The target was a nuclear transport factor 2 family protein.

Target sequence: MYSLILLTIVDNEQCHEHKKRNPTQHIVNINIQSMNEISLNSENYIKIENVIRRYLDILYKGDIDLIEKVFLKEATVNSVTDGKIISIDMVGFRERIATRSSPESSGEKRDDKIIMIDISSPTTAMARVECMILKNHYTDYLSLIKVNEKWGIISKVFHMNPET

Starting nanobody (the binder), numbered sequentially along the chain: QVQLQESGGGLVQAGGSLRLSCKASGIDLSLYGLTWYRQAPGKERELVALIRPDGSSDTVDSVKGRFTISRDNVQNTVYLEMNNLKPEDTAVYYCNAIHQFPLLSYWGQGTQVTVSS

Folding the sequences together gives this model.
């Protein structure tokens, strides 16, 4: 089948056609397995992107109610400050978000982007994001895991460049 | 060296009032988010109130309408005005200063508040 048909059929229902079982195709196991892996990776990519978009909403809007939906309770936030390792848990992260004037409430233009998402397995991924928060540039490395069919952030490691 | 020093605690009867102060040295509090926490014996530390660099503030539901947080950047001090005190408000109260960046925070040593019935 030519790619033109696949391009013109792209709609909201495309994923359902990947899940139809066809008994006559069990002979071509390698190709079926590869197509299933592509579909699962696309589904996981969308889910991970949604988690990261909600993470960015926490930072920009100061929406502390999203923290439990985005981060695992075991998650840590880590950086180097003045040559020393600083690590805080989700209680400390919530305090940080709650005690600042959010970029949104300060009238700051939203400026964030997802640079990369790397999915290494059905349960493990990382992402790199960049954002401006209160006039400082941040690069975040986020590690994500999937537990009980739900992706969440387990580790944030970041660097902040102050404005010049 | 950075220091946060709480004062104004003590023994008070239920229905009474206290004003806690937290004076900073070694930092400029105007750059910090400021909080009051409390810890009763055998319980976890809990947030009571916060005030942001822009002056906006929040209090937890259990003390809403009774406690007010404020800041005086000239005196480099944060306050907690506590009214209509109840025995369940008995705790050690701590102030905390949290920088926007870098990832820094400072704690005071705490002041005891005891509310008798």

All structures and outcomes below were predicted by computation, and none was measured.

## Step 1

The binder received S to T at position 57 in CDR2 and Q to L at position 100 in CDR3. S57 had made no steady target contact, while Q100 had packed against the target's loop residue R100. The pair was predicted to weaken binding greatly. The variant could not be placed confidently, so contacts offered no explanation, and the starting design remained the running best.

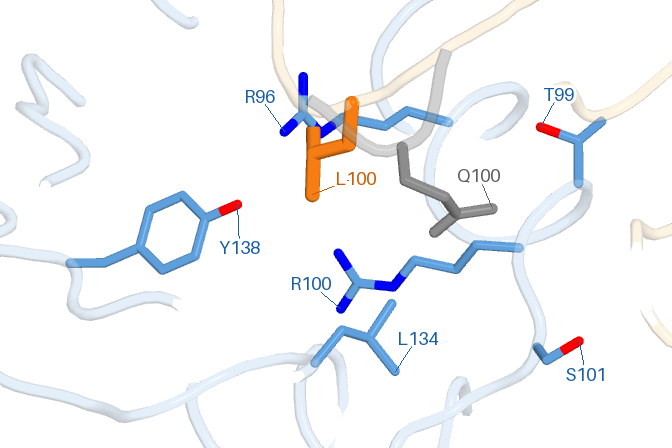
Q to L at binder position 100, overlaid on the earlier pose near target R96, R100 and L134, with the old side chain gray, the new one orange and target residues blue. In every panel, a dashed line is a polar contact in that particular model; the discussion ignores those that don't recur across predictions.

## Step 2

Q to L at position 100 was made alone, again replacing the amide beside target R100. Versus the running best, this variant was predicted to bind more weakly. Its pose was also uncertain. Leucine was therefore unfavorable in this version of CDR3, and the larger loss in step 1 suggested an added cost from the threonine at position 57.

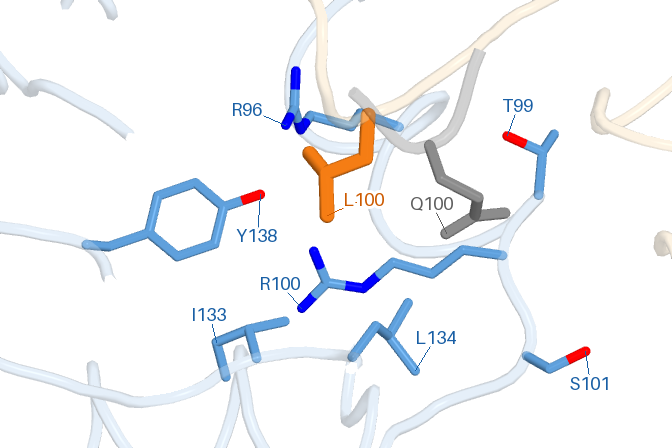
Q to L at binder position 100, overlaid on the earlier pose near target R100, I133, L134 and Y138.

## Step 3

G to Y at position 33 in CDR1 was combined with L to I at position 104 in CDR3. The old residues had only grazed target T99 and T81, respectively. Set against the running best, the variant was a much weaker predicted binder. No reliable pose emerged. A ring in place of glycine may have crowded the target's helix, although the two mutations were not separated.

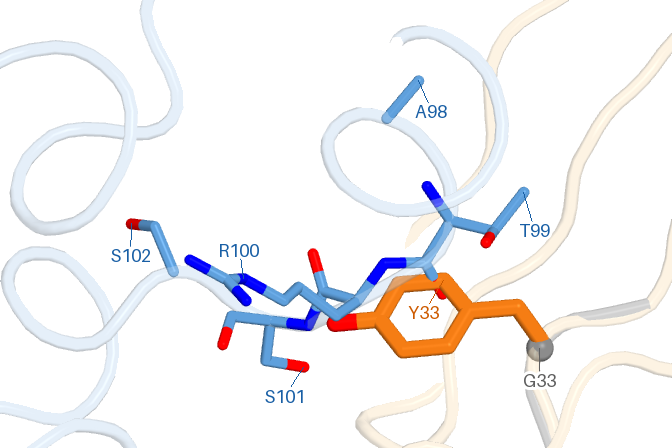
G to Y at binder position 33, overlaid on the earlier pose near target A98, T99 and S101.

## Step 4

The mutations were P to I at position 53 in CDR2 and L to K at position 104. P53 had lightly touched target T99, R100 and S101, and L104 had brushed target T81. The computed verdict was a loss. With the binder's placement unresolved, neither the branched side chain nor the added positive charge could be singled out.

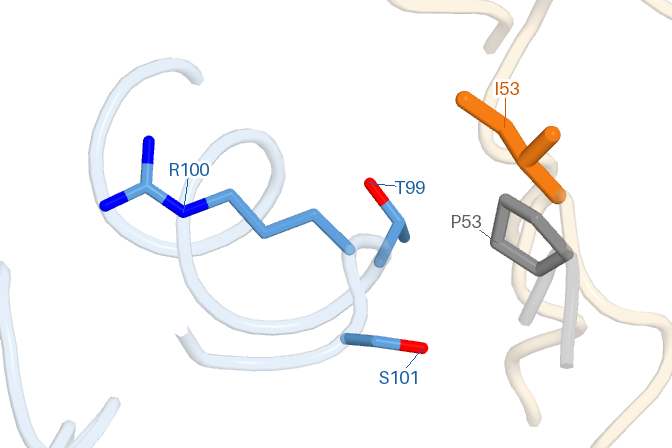
P to I at binder position 53, with target T99, R100 and S101.

## Step 5

CDR2 received L to N at position 50 and R to N at position 52. L50 had rested on target A98 and T99, while R52 had hydrogen-bonded to the backbone of target A98 and packed against target T99 and R100. Given these mutations, the binder was expected to bind far worse. No dependable pose was found. Asparagine plausibly lacked both leucine's nonpolar surface and arginine's reach to the end of the helix.

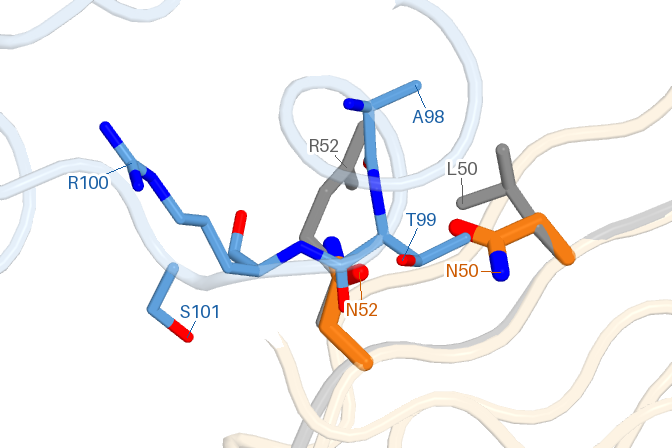
L to N at binder position 50 and R to N at position 52, overlaid on the earlier pose near target A98, T99 and R100.

## Step 6

CDR3 received F to P at position 101 and L to G at position 103. F101 had packed against target M160, and L103 against target I86, R96 and F158. Together the mutations improved predicted binding, and the variant became the running best.

P101 only skimmed target N136, Y138 and M160, but the backbone of G103 hydrogen-bonded to target R96. Binder P102 left target T81 for the aromatic strand residues Y138 and F158, while binder D54 lost its packing on target S101. A rigid proline and a flexible glycine may have reseated the loop enough to offset the removal of two large side chains.

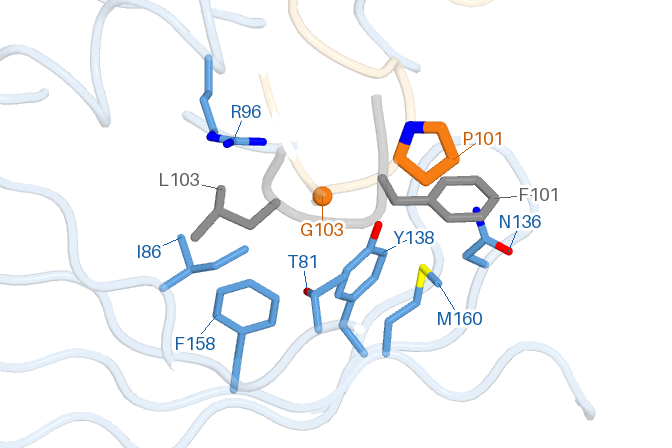
F to P at binder position 101 and L to G at position 103, with target I86, R96, Y138, F158 and M160.

## Step 7

Q to L at position 100 was paired with G to L at position 103. Q100 had been lying against target R100 and L134, and G103 had supplied the backbone hydrogen bond to target R96. Compared with the running best, the variant was predicted to bind far more weakly. It had no trustworthy pose. The two leucines may have been a poor fit around the consecutive prolines at binder positions 101 and 102.

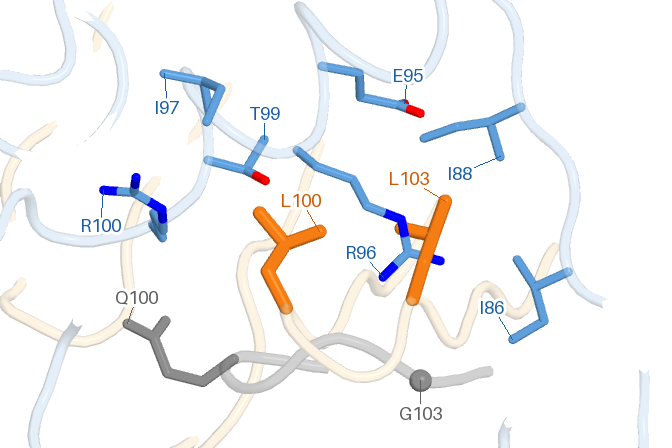
Q to L at binder position 100 and G to L at position 103, overlaid on the earlier pose near target I86, I88, R96 and R100.

## Step 8

This step combined P to S at position 53 with Q to W at position 100. P53 had made faint contact with target T99 and S101, and Q100 had packed against target R100 and L134. The variant was a much weaker predicted binder than the running best. Its placement was uncertain. Tryptophan may have been too bulky beside the target's loops, though a contribution from serine could not be excluded.

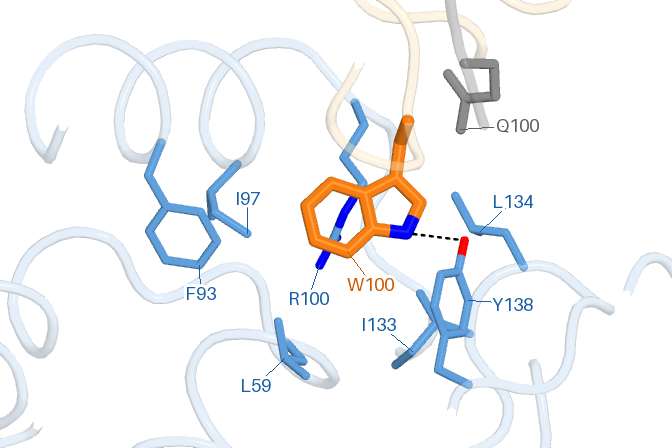
Q to W at binder position 100, with target F93, I97, R100, L134 and Y138.

## Step 9

The binder received G to P at position 33 and R to Y at position 52. G33 had grazed target T99, while R52 had bonded to the backbone of target A98 and lain along target T99 and R100. The computed verdict was a large loss. No pose was credible enough to interpret. Tyrosine may have failed to reproduce arginine's hydrogen bond, or proline may have distorted CDR1.

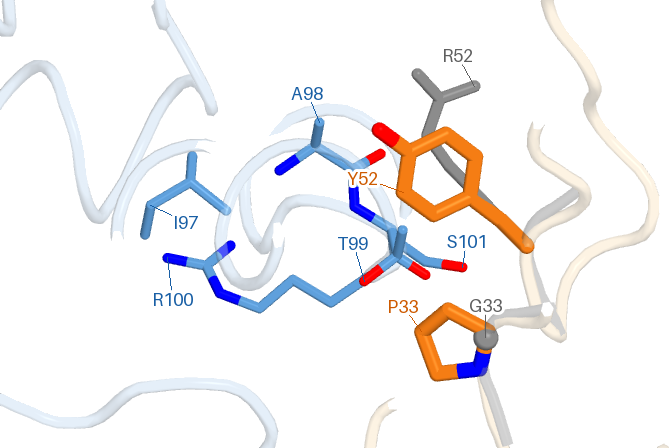
G to P at binder position 33 and R to Y at position 52, overlaid on the earlier pose near target A98, T99 and R100.

## Step 10

P to E at position 53 was made alone, replacing a residue in marginal contact with target T99 and S101. With this mutation the binder was expected to bind better, and it became the running best.

E53 hydrogen-bonded to both the backbone and the side chain of target S101. Neighboring binder D54 exchanged its own hydrogen bond to that serine for a packing contact. The gain probably arose because a carboxylate could accept bonds from the exposed loop's amide and hydroxyl, which proline's ring could not.

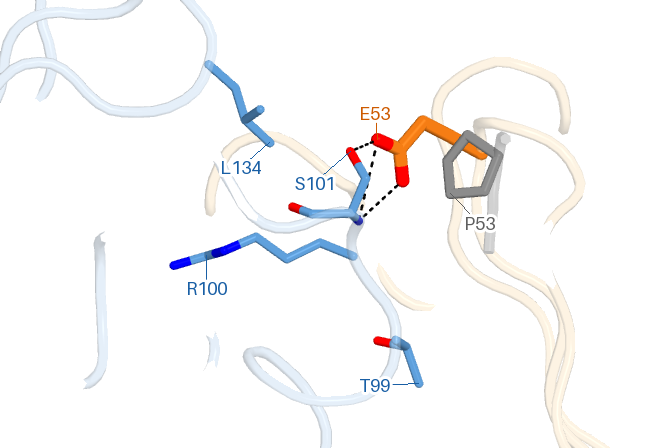
P to E at binder position 53, with target T99, R100 and S101.

## Step 11

R to Y at position 52 was combined with P to V at position 101. R52 had held the backbone of target A98 and packed against target T99 and R100, whereas P101 had lightly touched target N136, Y138 and M160. The pair greatly weakened predicted binding. The pose was unresolved, but the resemblance to step 9 pointed toward the missing arginine as a shared cause.

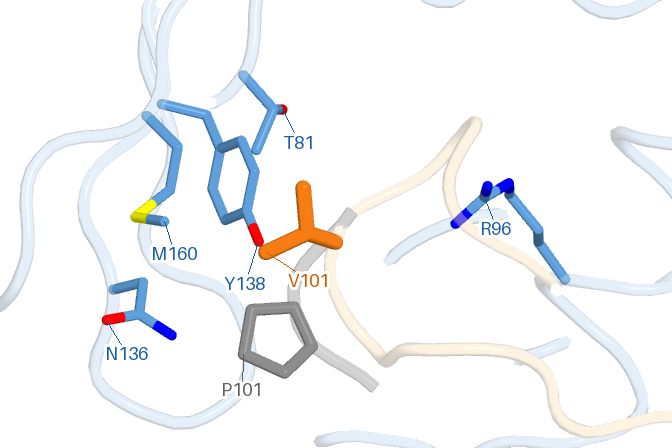
P to V at binder position 101, overlaid on the earlier pose near target N136, Y138 and M160.

## Step 12

CDR3 received P to S at position 101 and L to F at position 104. P101 had skimmed target N136, Y138 and M160, and L104 had by then settled against target I86. Versus the running best, the variant was predicted to bind much more weakly. It could not be positioned with confidence. Serine may have loosened the loop, or phenylalanine may have fitted poorly against the target's strand.

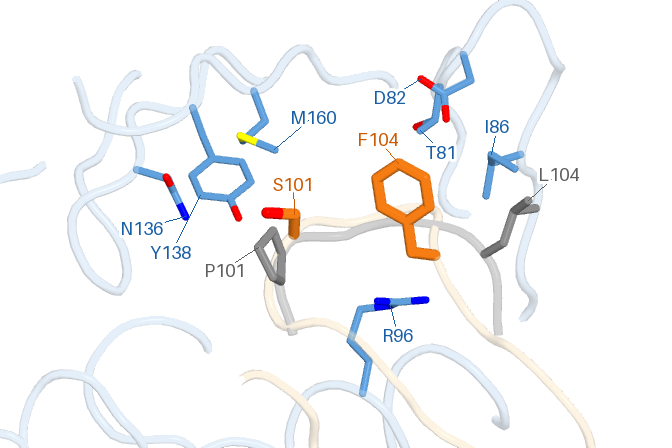
P to S at binder position 101 and L to F at position 104, with target T81, I86, Y138 and M160.

## Step 13

The mutations were R to F at position 52 and H to T at position 99 in CDR3. R52 had retained its contacts with target A98, T99 and R100, while H99 had just brushed target R96. Set against the running best, this was a far weaker predicted binder. Again no reliable pose emerged. Phenylalanine's side chain could not donate a hydrogen bond, a plausible cost here, although threonine's effect was not isolated.

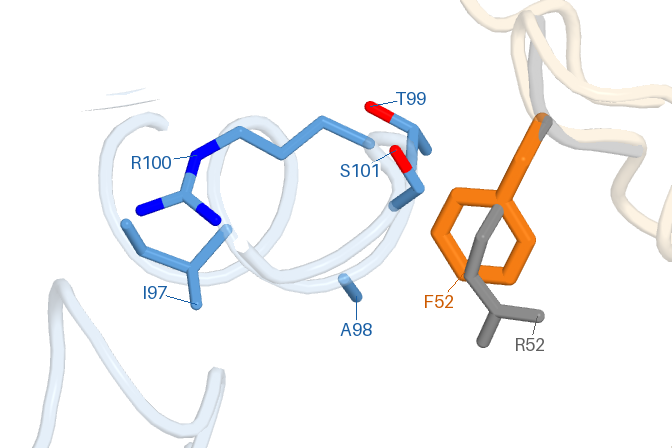
R to F at binder position 52, overlaid on the earlier pose near target A98, T99 and R100.

## Step 14

CDR3 received P to T at position 102 and G to L at position 103. P102 had packed against target Y138 and F158, and the backbone of G103 had bonded to target R96. The computed verdict was a gain, and both mutations were carried forward.

L103 kept that backbone bond and packed against target V77, N78, I86, I88, R96 and F158, a largely nonpolar patch suited to leucine. T102 rested on target T81 and bonded through its backbone to target R96. Elsewhere in the binder, the backbones of H99 and P101 bonded to target R96 and Y138, respectively, and L104 gained packing on target T81. Since leucine 103 had accompanied a loss in step 7, removing the adjacent proline may have let it seat properly.

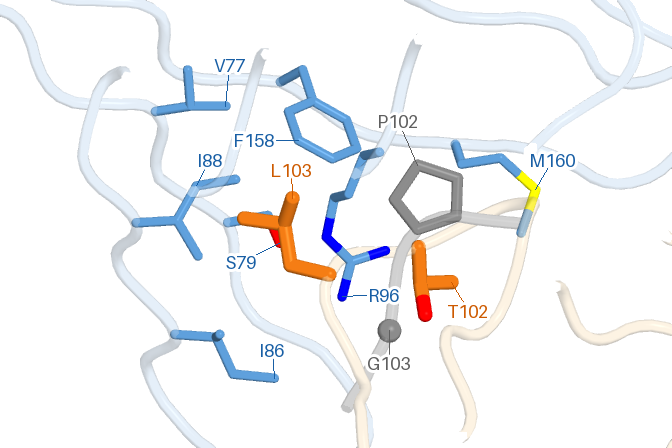
P to T at binder position 102 and G to L at position 103, with target V77, I86, I88, R96 and F158.

## Step 15

T to R at position 35 in CDR1 was paired with E to Y at position 53. T35 had grazed target E95 and T99, and E53 had hydrogen-bonded to target S101. Given these mutations, the binder was expected to bind far worse.

The pose shifted. R35 bonded to and packed against target T99 but lay near the like charge of target R96, and Y53 made no steady contact. Binder R52 lost its bond to target A98, and binder D54 and I98 lost packing on target S101 and T99, respectively, though L104 reached target K84. Repulsion and the missing carboxylate probably both contributed.

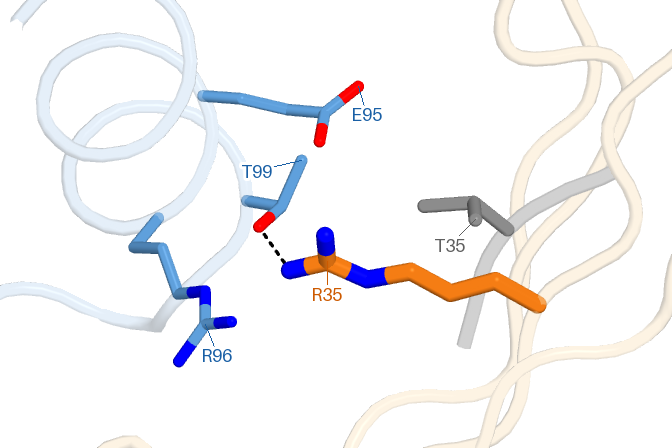
T to R at binder position 35, with target E95, R96 and T99.

## Step 16

The binder received G to H at position 33 and T to S at position 102. G33 had lightly touched target T99, while T102 had packed against target T81 and bonded through its backbone to target R96. The pair was predicted to weaken binding greatly.

S102 stayed on target T81 but lacked the backbone bond. H33 packed against target T99, while binder R52 lost its packing on target T99 and R100 and moved its backbone-directed bond from target A98 to T99. Histidine may have displaced the arginine, and serine may have held CDR3 less firmly than branched threonine.

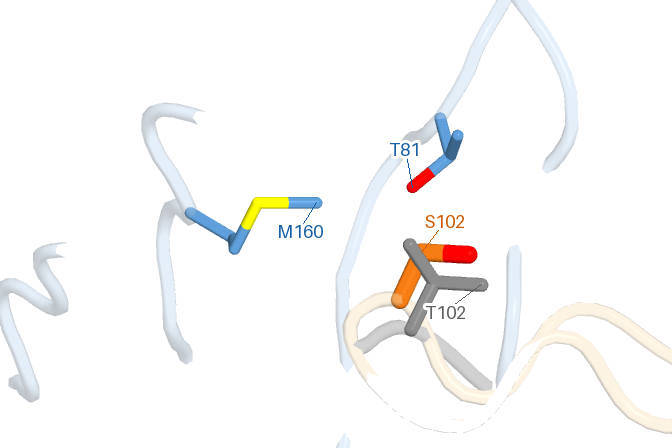
T to S at binder position 102, with target T81 and M160.

## Step 17

CDR3 received Q to L at position 100 and P to F at position 101. Q100 had packed against target R100, while P101 had rested on target M160 and bonded through its backbone to target Y138. Versus the running best, the variant was predicted to bind more tightly, and it took over that place.

The backbone of L100 hydrogen-bonded to target R100. F101 kept the bond to target Y138 and packed against target L134 and N136 instead of M160, while binder D54 lost its packing on target S101. Leucine 100 had been unfavorable in step 2, also beside F101, so its acceptance here probably depended on the intervening changes, most plausibly the nearby T102.

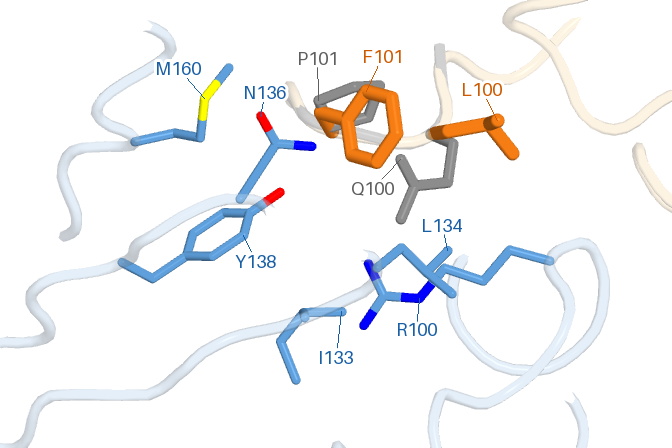
Q to L at binder position 100 and P to F at position 101, with target R100, L134, N136 and Y138.

## Resulting design

The overall best design came from step 17: QVQLQESGGGLVQAGGSLRLSCKASGIDLSLYGLTWYRQAPGKERELVALIREDGSSDTVDSVKGRFTISRDNVQNTVYLEMNNLKPEDTAVYYCNAIHLFTLLSYWGQGTQVTVSS

It was predicted to bind far better than the start, with a confidently modelled interface. The net mutations were P to E at position 53, Q to L at position 100 and P to T at position 102, since F101 and L103 had both been restored.

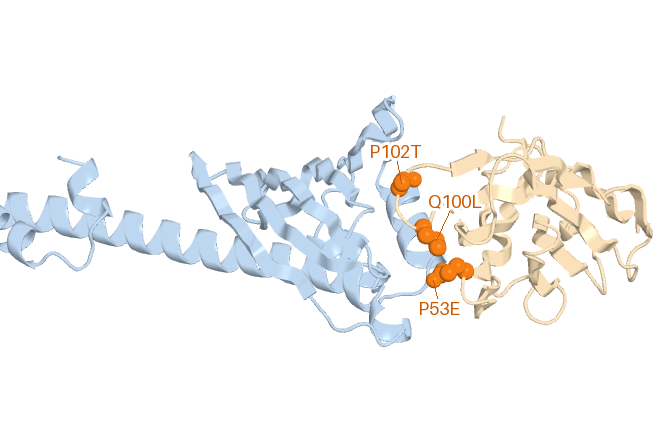
The whole final complex, with the target pale blue, the binder pale orange and side chains differing from the start shown as orange spheres.

## What the predictions favored

Along the target's helix and following loop, the predictions favored a long hydrogen-bond donor, arginine, at binder position 52 for the backbone of target A98, and a carboxylate at position 53 for target S101. Binder Y37 bonded to target E95, while binder T35, L50 and I98 packed against the helix. Y37 and I98 were never varied.

In CDR3, the backbone at positions 99 to 102 bonded to target R96, R100 and Y138. The favored side chains were leucine at 100, an aromatic ring at 101 against target L134 and N136, threonine at 102 against target T81, and leucines at 103 and 104 on the strands around target I86. Leucines at 100 and 103 appeared in gains only when threonine occupied 102.

The predictions argued against replacing binder R52 or L104, enlarging G33, placing tryptophan at position 100, or putting positive charge at position 35 near target R96. Each of these warnings rested on paired mutations, so none was established for a single residue.